Biochemist: Which surface of the target, an archease domain-containing protein from Candidatus Omnitrophota, does this antibody Fv cover?

Target: MKRYEFIEHTADVAVKAYGGSLKELFASAALAMCCVQVSKKGNRPAPALKEAIIKKEEEELEDLLKSWLDELLFYFSSQRLILHRIKALVIKEHALEASVLLEAFDEDFFESKNEIRAVTYNELKVERIRNRWQARIIFDI

Starting Fv: VH: EVQLVQSGAEVKKPGASVKVSCKASGYDFTISSIYWVRQAPGQGLEWIGEILVAMGLANFNEKFKSRATLTVDTSTSTAYLELSSLRSEDTAVYYCARDFDSYYWGQGTLVTVSS VL: DIQMTQSPSSLSASVGDRVTITCKASQNINNNLAWFQQKPGKAPKGLIRSASTLESGVPSRFSGSGSGTDFTLTISSLQPEDFATYYCQQDYSLPLTFGQGTKVEIK

Computed backbone of the complex, before any changes:
Amino acid sequence: MKRYEFIEHTADVAVKAYGGSLKELFASAALAMCCVQVSKKGNRPAPALKEAIIKKEEEELEDLLKSWLDELLFYFSSQRLILHRIKALVIKEHALEASVLLEAFDEDFFESKNEIRAVTYNELKVERIRNRWQARIIFDI
Amino acid sequence: EVQLVQSGAEVKKPGASVKVSCKASGYDFTISSIYWVRQAPGQGLEWIGEILVAMGLANFNEKFKSRATLTVDTSTSTAYLELSSLRSEDTAVYYCARDFDSYYWGQGTLVTVSS
Amino acid sequence: DIQMTQSPSSLSASVGDRVTITCKASQNINNNLAWFQQKPGKAPKGLIRSASTLESGVPSRFSGSGSGTDFTLTISSLQPEDFATYYCQQDYSLPLTFGQGTKVEIK
């Protein structure tokens, strides 16, 4: 079963992410964004890790998802840190708290695929269909 | 329900290789990393390495880096540990584990290395 | 590598006793510490994550405390099913490392 997929778009990168729960959906979306940004180049030594605590609260799930992805994108754009692992992710009543481990983007071991400028509101949608969550997300590159 | 089901026990001679499988179910396999941990008889726990499933990116304890290979097959939701150049001190129970949100462990795979 | 040192290595206790196990990290790991319980012949089971957060389904008699380098697992009133070996583990930096374990035996 696919956890996310690229969909056709003329100028930007669009993905659909899926999850059996909201936390799985938000995790899948974060991993999809990471895979839009970077790919591995080869084997590497164990990286140093940096923990970040992310807390967000919004009125709508779409805003919450965007806020979540925006924070991860900010770590990449401001500190050249990419998502290593999500330690914990709790979503209640449109509030999110997460503990993530980040690692340095090291060009010896990663290559940049796309430089994401923004997670857009364009066609942003979070919905539940037949007991499965999905989200459509467009990244401005 | 999250489950990690490992392959059965193995008996190997020194110098051989072993490949242990870990089949995941009940969650999105790609959102997690899979750890590999071993425990020699009567001993504590030793981390071998991890694989970040989405990218297929492996990180190793340096002790094992030259002999261990971690891979995933996302079509079958299965992670693999291969350990080569086996020695008698590699006799242990090998566990896979997942650390997304909550800890889930496989049942363990006994690998016995004897001549 | 970050060394994790548990004490004591073993202890004997009676049902109803308060049991305290300590774990020291060789460097600051913030709250990146987990506790696991392992019974003979079984895989480890998660008890505590992030130093003090109880895993789902774990009885409230278990608690974790500490930050930085010094951490404690406490069992407030030991039950027959709590006789096991307990391990701490750091996930602050790779390689992930475990304490040596603390075996809790019935007196």

Structural biologist: Numbering sequentially along each chain, the heavy chain covers the target's helical face around Ala27 and Leu31 and reaches Lys40 and Arg44. The light chain meets Ala46 to Glu51, and both grip the strand from His84 to Lys87. Every structure and binding effect here comes from computation, not experiment.

Biochemist: Each mutant builds on the parent, the best design so far. Would you expect heavy S33Y to help engagement?

Structural biologist: No, it should hinder it greatly. Ser33 in CDR-H1 only grazes the target's Arg85, and the mutant cannot be placed reliably. There is probably no room for a ring.

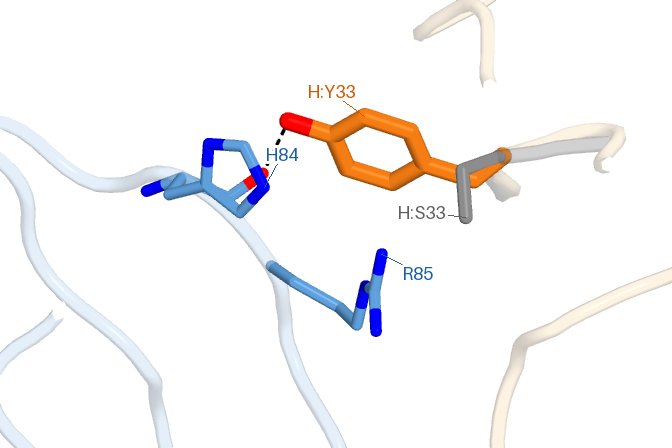
Heavy S33Y near target His84 and Arg85, with the old side chain gray, the new one orange and target residues blue. Only one of the repeated predictions is pictured each time, with dashes for its possible hydrogen bonds; the text follows the consensus of the predictions, so the two can differ.

Biochemist: Is light N32H better, worse or the same for binding?

Structural biologist: Worse, by prediction. Asn32 in CDR-L1 hydrogen-bonds to the target's Glu51 and Lys87. Histidine keeps only Glu51, so the amide, both donor and acceptor, seems better suited to bridging these opposite charges.

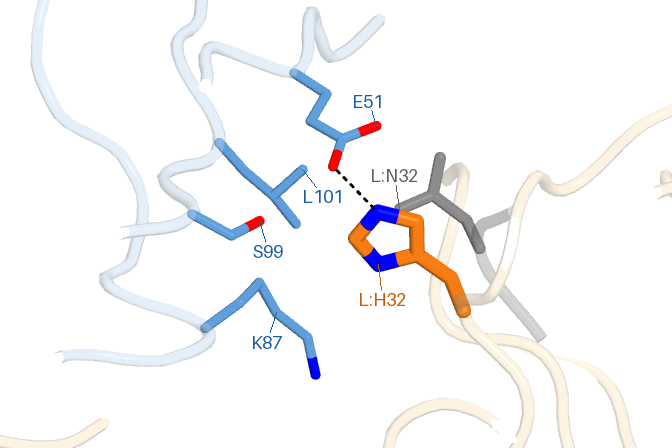
Light N32H with target Glu51 and Lys87.

Biochemist: Evaluate heavy D28R with heavy D101E: better, worse or equivalent?

Structural biologist: A far worse binder, as modelled. Asp28 in CDR-H1 contacts the target's Arg3 and hydrogen-bonds to Ser28. Asp101 in CDR-H3 forms a salt bridge with target Lys23 and a backbone hydrogen bond with Lys87. The mutant's placement is uncertain, and either the charge reversal or the longer acid could be responsible.

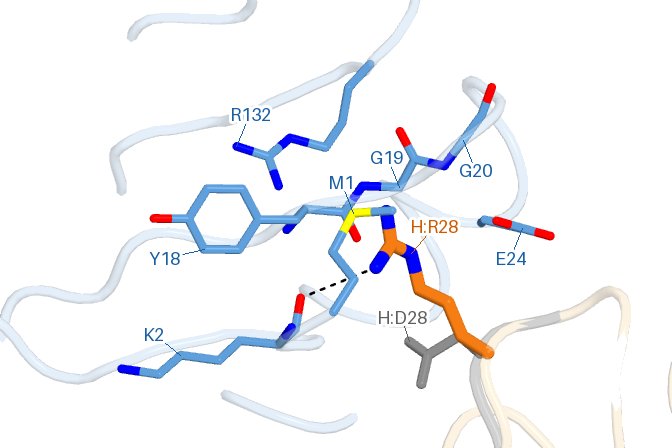
Heavy D28R with target Lys2, Tyr18 and Glu24.

Biochemist: Does heavy I31Y retain less affinity than the parent?

Structural biologist: Yes, far less is predicted. Ile31 in CDR-H1 nestles against Glu24, Ala27 and Leu31 on the target helix. Tyrosine gives no dependable binding geometry, suggesting that this patch needs a compact hydrophobic group.

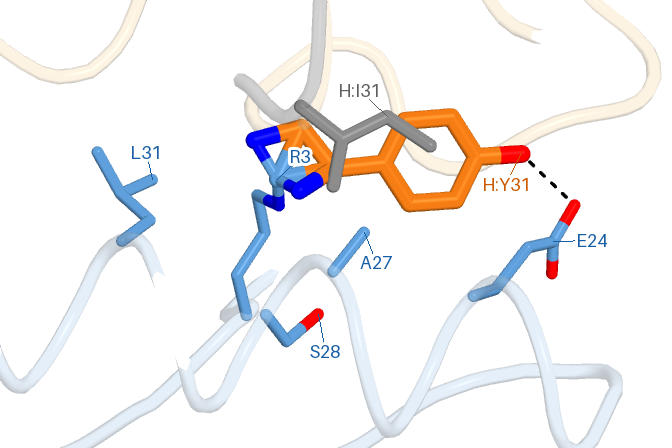
Heavy I31Y with target Glu24, Ala27 and Leu31.

Biochemist: Is light D91L a weaker or stronger partner?

Structural biologist: Much weaker, the prediction says. Asp91 in CDR-L3 forms a salt bridge with the target's Lys87. Leucine cannot pair with that charge, which may be why no convincing complex emerges.

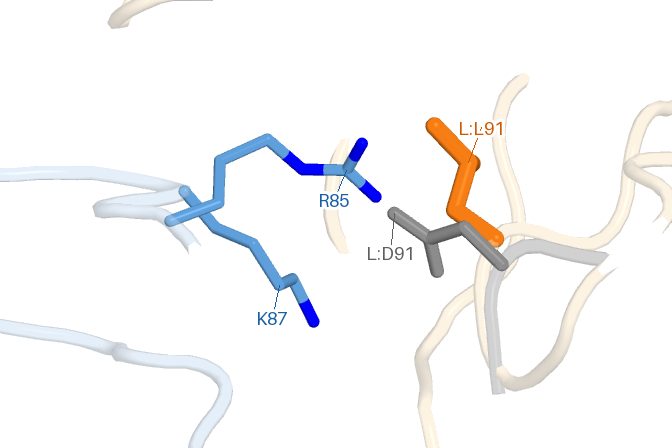
Light D91L with target Arg85 and Lys87.

Biochemist: Where does light R49Y with light Y92S stand relative to the parent?

Structural biologist: Far behind in predicted binding. Framework position 49 brushes the target's Ala88, and position 92 in CDR-L3 brushes its Leu49, both before and after. These contacts don't explain the drop or say which replacement causes it.

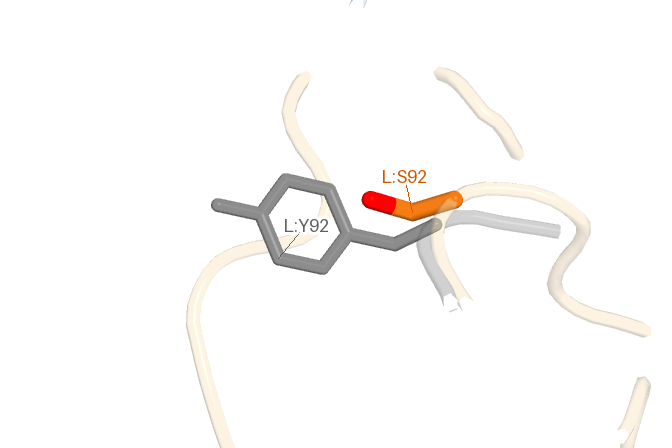
Light Y92S, with no target residue close enough to be drawn.

Biochemist: Should heavy L52Y help the Fv engage?

Structural biologist: No, it is expected to hinder it severely. Leu52 in CDR-H2 rests against the target's His84. With tyrosine the docking becomes uncertain, perhaps because the longer, rigid side chain crowds the strand.

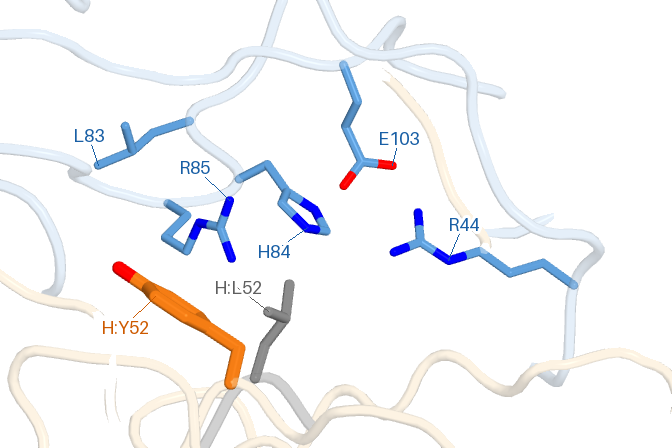
Heavy L52Y with target Arg44, His84 and Arg85.

Biochemist: How does light L96F compare: better, worse or the same?

Structural biologist: It is predicted to bind better. Leu96 in CDR-L3 makes no lasting target contact, whereas phenylalanine reaches the target's Leu49 and Arg85. The ring plausibly fills an empty space, and this mutant becomes the parent.

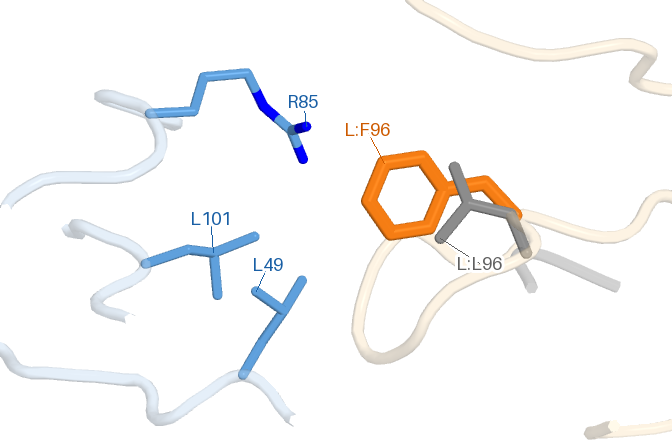
Light L96F with target Leu49, Arg85 and Leu101.

Biochemist: What is your assessment of heavy G56W with heavy N59Y?

Structural biologist: A much worse binder, computationally. In CDR-H2, position 56 keeps its backbone hydrogen bond to the target's Lys40. Tyr59 trades asparagine's hydrogen bond to target Arg44 for one to Glu103, and lies against Arg44, Pro47 and His84. Heavy Leu57 also loses Arg44. Disturbing that arginine may outweigh the new contacts, but neither replacement is isolated.

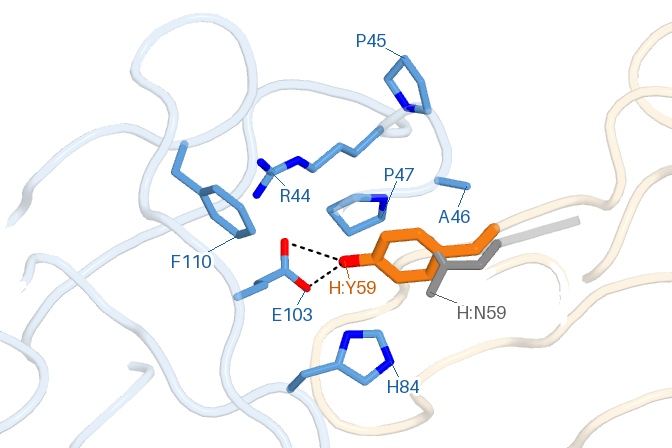
Heavy N59Y with target Arg44, Pro47, His84 and Glu103.

Biochemist: Does heavy T30S with heavy D101Y hold less affinity?

Structural biologist: Yes, much less, by prediction. Thr30 in CDR-H1 only skims the target's Leu31, while Asp101 engages its Lys23, Ala88 and the backbone of Lys87 and Leu89. The mutant has no trustworthy placement. I suspect tyrosine's bulk, though T30S may contribute.

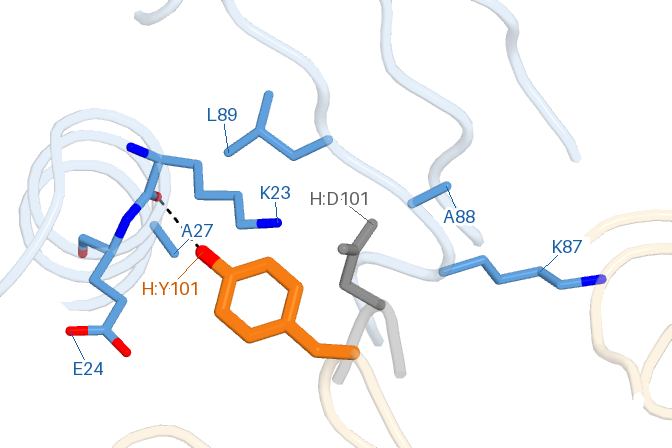
Heavy D101Y with target Lys23, Lys87, Ala88 and Leu89.

Biochemist: Does light L94D make a weaker or stronger partner?

Structural biologist: Far weaker, it appears from the model. Leu94 in CDR-L3 sits against the target's Ala46, Pro47 and Leu49. Aspartate leaves the binding mode unresolved, probably because burying a charge against this nonpolar loop is costly.

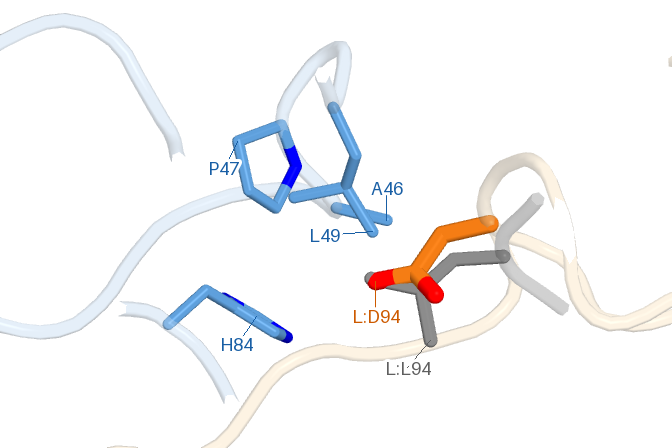
Light L94D with target Ala46, Pro47 and Leu49.

Biochemist: Where does heavy G56K with heavy D101N fall against the parent?

Structural biologist: Ahead in predicted binding, so both carry forward. Lys56 preserves the backbone bond to the target's Lys40. Asn101 gives up the salt bridge to target Lys23 but still holds Lys87, Ala88 and Leu89. Heavy Phe100 shifts contact from Lys23 to Leu89, and light Arg49 gains a bond to the Lys87 backbone, while heavy Glu50 and light Phe96 lose their hold on Arg85. Neither replacement can take sole credit, but the charge at 101 looks dispensable.

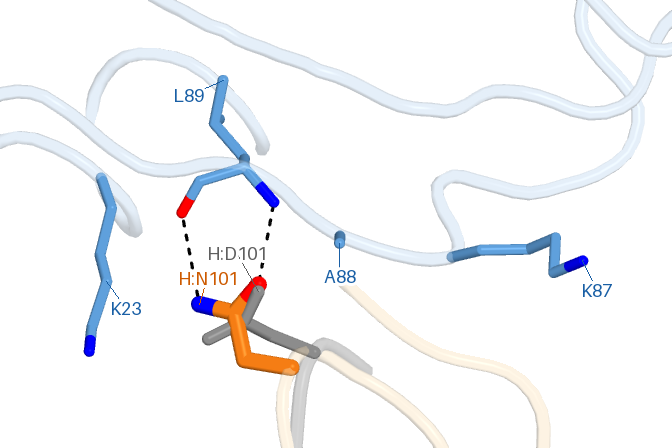
Heavy D101N with target Lys23, Lys87, Ala88 and Leu89.

Biochemist: Would you expect light S93Q to help?

Structural biologist: Yes, it should, and it joins the parent. Ser93 in CDR-L3 has no persistent contact, but the longer glutamine lies against the target's Leu49 and hydrogen-bonds to its backbone. Light Asn30 and Asp91 gain hydrogen bonds to target Glu51 and Lys87, respectively, although heavy Leu57 loses Lys40. The extra reach probably steadies this edge.

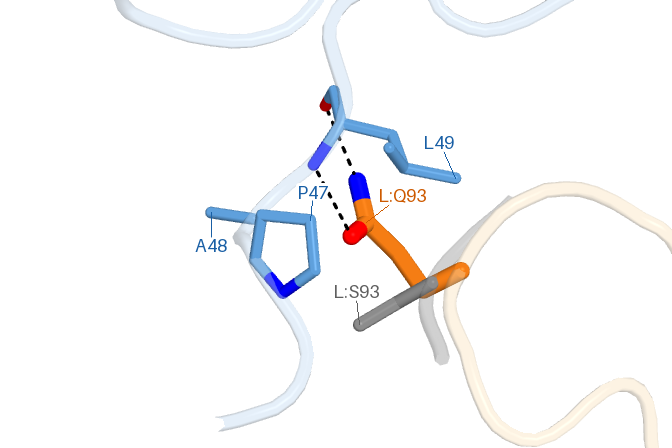
Light S93Q with target Pro47, Ala48 and Leu49.

Biochemist: Is heavy A54D better, worse or unchanged?

Structural biologist: Far worse in the prediction. Ala54 in CDR-H2 touches the target's Leu31. Aspartate keeps that contact and adds a hydrogen bond to Tyr4. However, heavy Asp28 and Ile31 move off target Ser28, and heavy Met55 off Cys35, while heavy Asp28 and Thr30 pick up Arg3. A charge beside this hydrophobic patch seems to unsettle the fit along the helix.

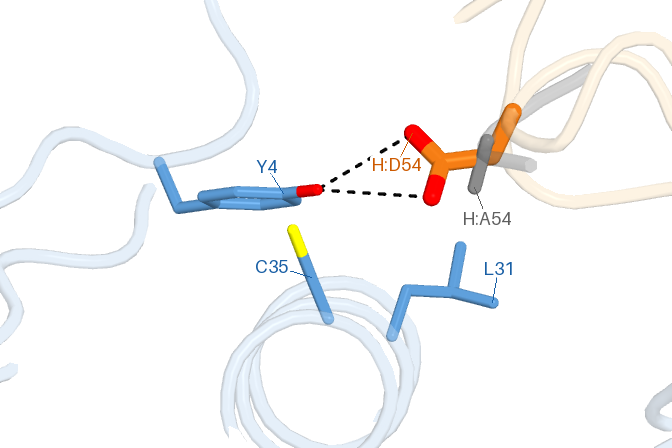
Heavy A54D with target Tyr4, Leu31 and Cys35.

Biochemist: Evaluate heavy S32F as a binder.

Structural biologist: Worse, as computed. Ser32 in CDR-H1 makes no stable contact, and phenylalanine merely grazes the target's Glu24. Heavy Asp28, Met55 and Phe100 lose target Ser28, Cys35 and Ala27, respectively, and new contacts with Arg3 and Ala88 apparently don't compensate. The ring may displace its neighbours without finding a pocket.

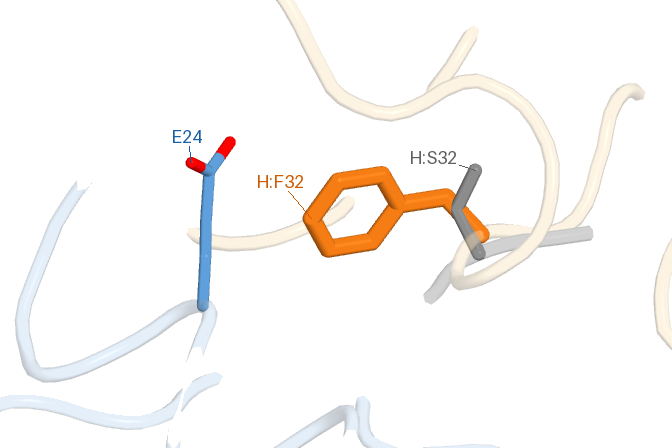
Heavy S32F with target Glu24.

Biochemist: Does heavy S33A with light Y92L retain less affinity than the parent?

Structural biologist: No, it is predicted to hold more, and both are kept. Ala33, like serine, just brushes the target's Arg85. Leu92 keeps tyrosine's faint contacts with target Leu49, Glu51 and Leu101 and adds a faint one with Lys87. Such small differences neither explain the gain nor separate the replacements.

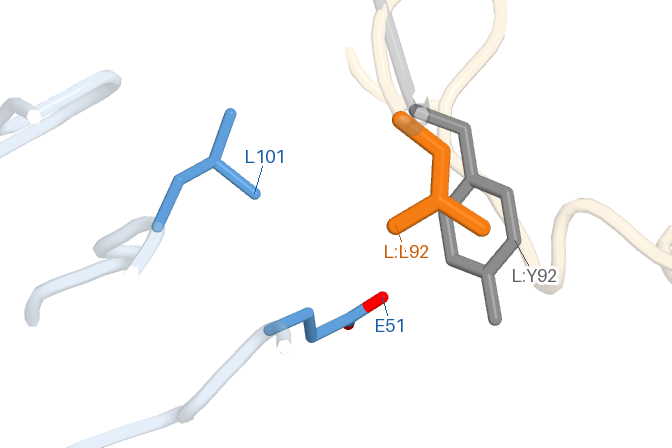
Light Y92L with target Glu51 and Leu101.

Biochemist: Which design comes out best overall?

Structural biologist: That one, carrying heavy S33A, G56K and D101N with light Y92L, S93Q and L96F. Its interface is confidently modelled, and its predicted binding is far better than the starting Fv's.

Final Fv: VH: EVQLVQSGAEVKKPGASVKVSCKASGYDFTISAIYWVRQAPGQGLEWIGEILVAMKLANFNEKFKSRATLTVDTSTSTAYLELSSLRSEDTAVYYCARDFNSYYWGQGTLVTVSS VL: DIQMTQSPSSLSASVGDRVTITCKASQNINNNLAWFQQKPGKAPKGLIRSASTLESGVPSRFSGSGSGTDFTLTISSLQPEDFATYYCQQDLQLPFTFGQGTKVEIK

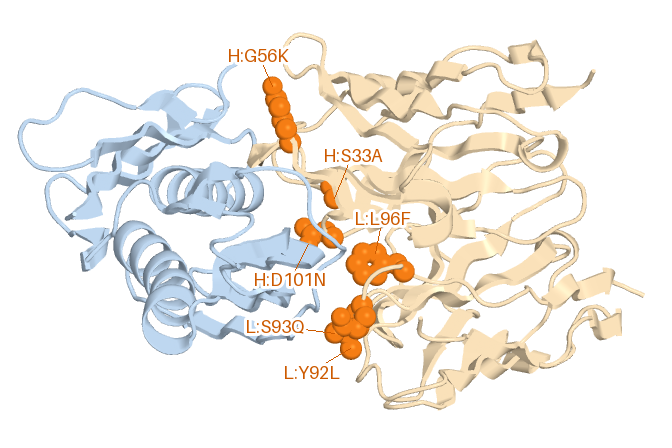
The whole final complex, with the target pale blue, the binder pale orange and side chains that differ from the start as orange spheres.

Biochemist: What does this target want from a binder?

Structural biologist: The predictions favor acidic and polar partners along its strand: heavy Glu50 and Asp99 for Arg85, light Asp91 for Lys87, and light Asn32 bridging Lys87 and Glu51. At heavy 101, a short polar side chain that bonds to the strand's backbone seems sufficient.

They also favor snug hydrophobic contacts: heavy Ile31, Ala54, Met55 and Phe100 on the helical face, heavy Leu52 against His84, and light Leu94 on the nonpolar loop. Around the target's Leu49, extra reach is rewarded, with an aromatic ring at light 96 and glutamine at light 93.

They disfavor aromatic bulk at heavy 31, 32, 33 and 52, acids at heavy 54 and light 94, and losing the light chain's polar grip on Lys87. A new hydrogen bond is not expected to pay if it disturbs the fit around it.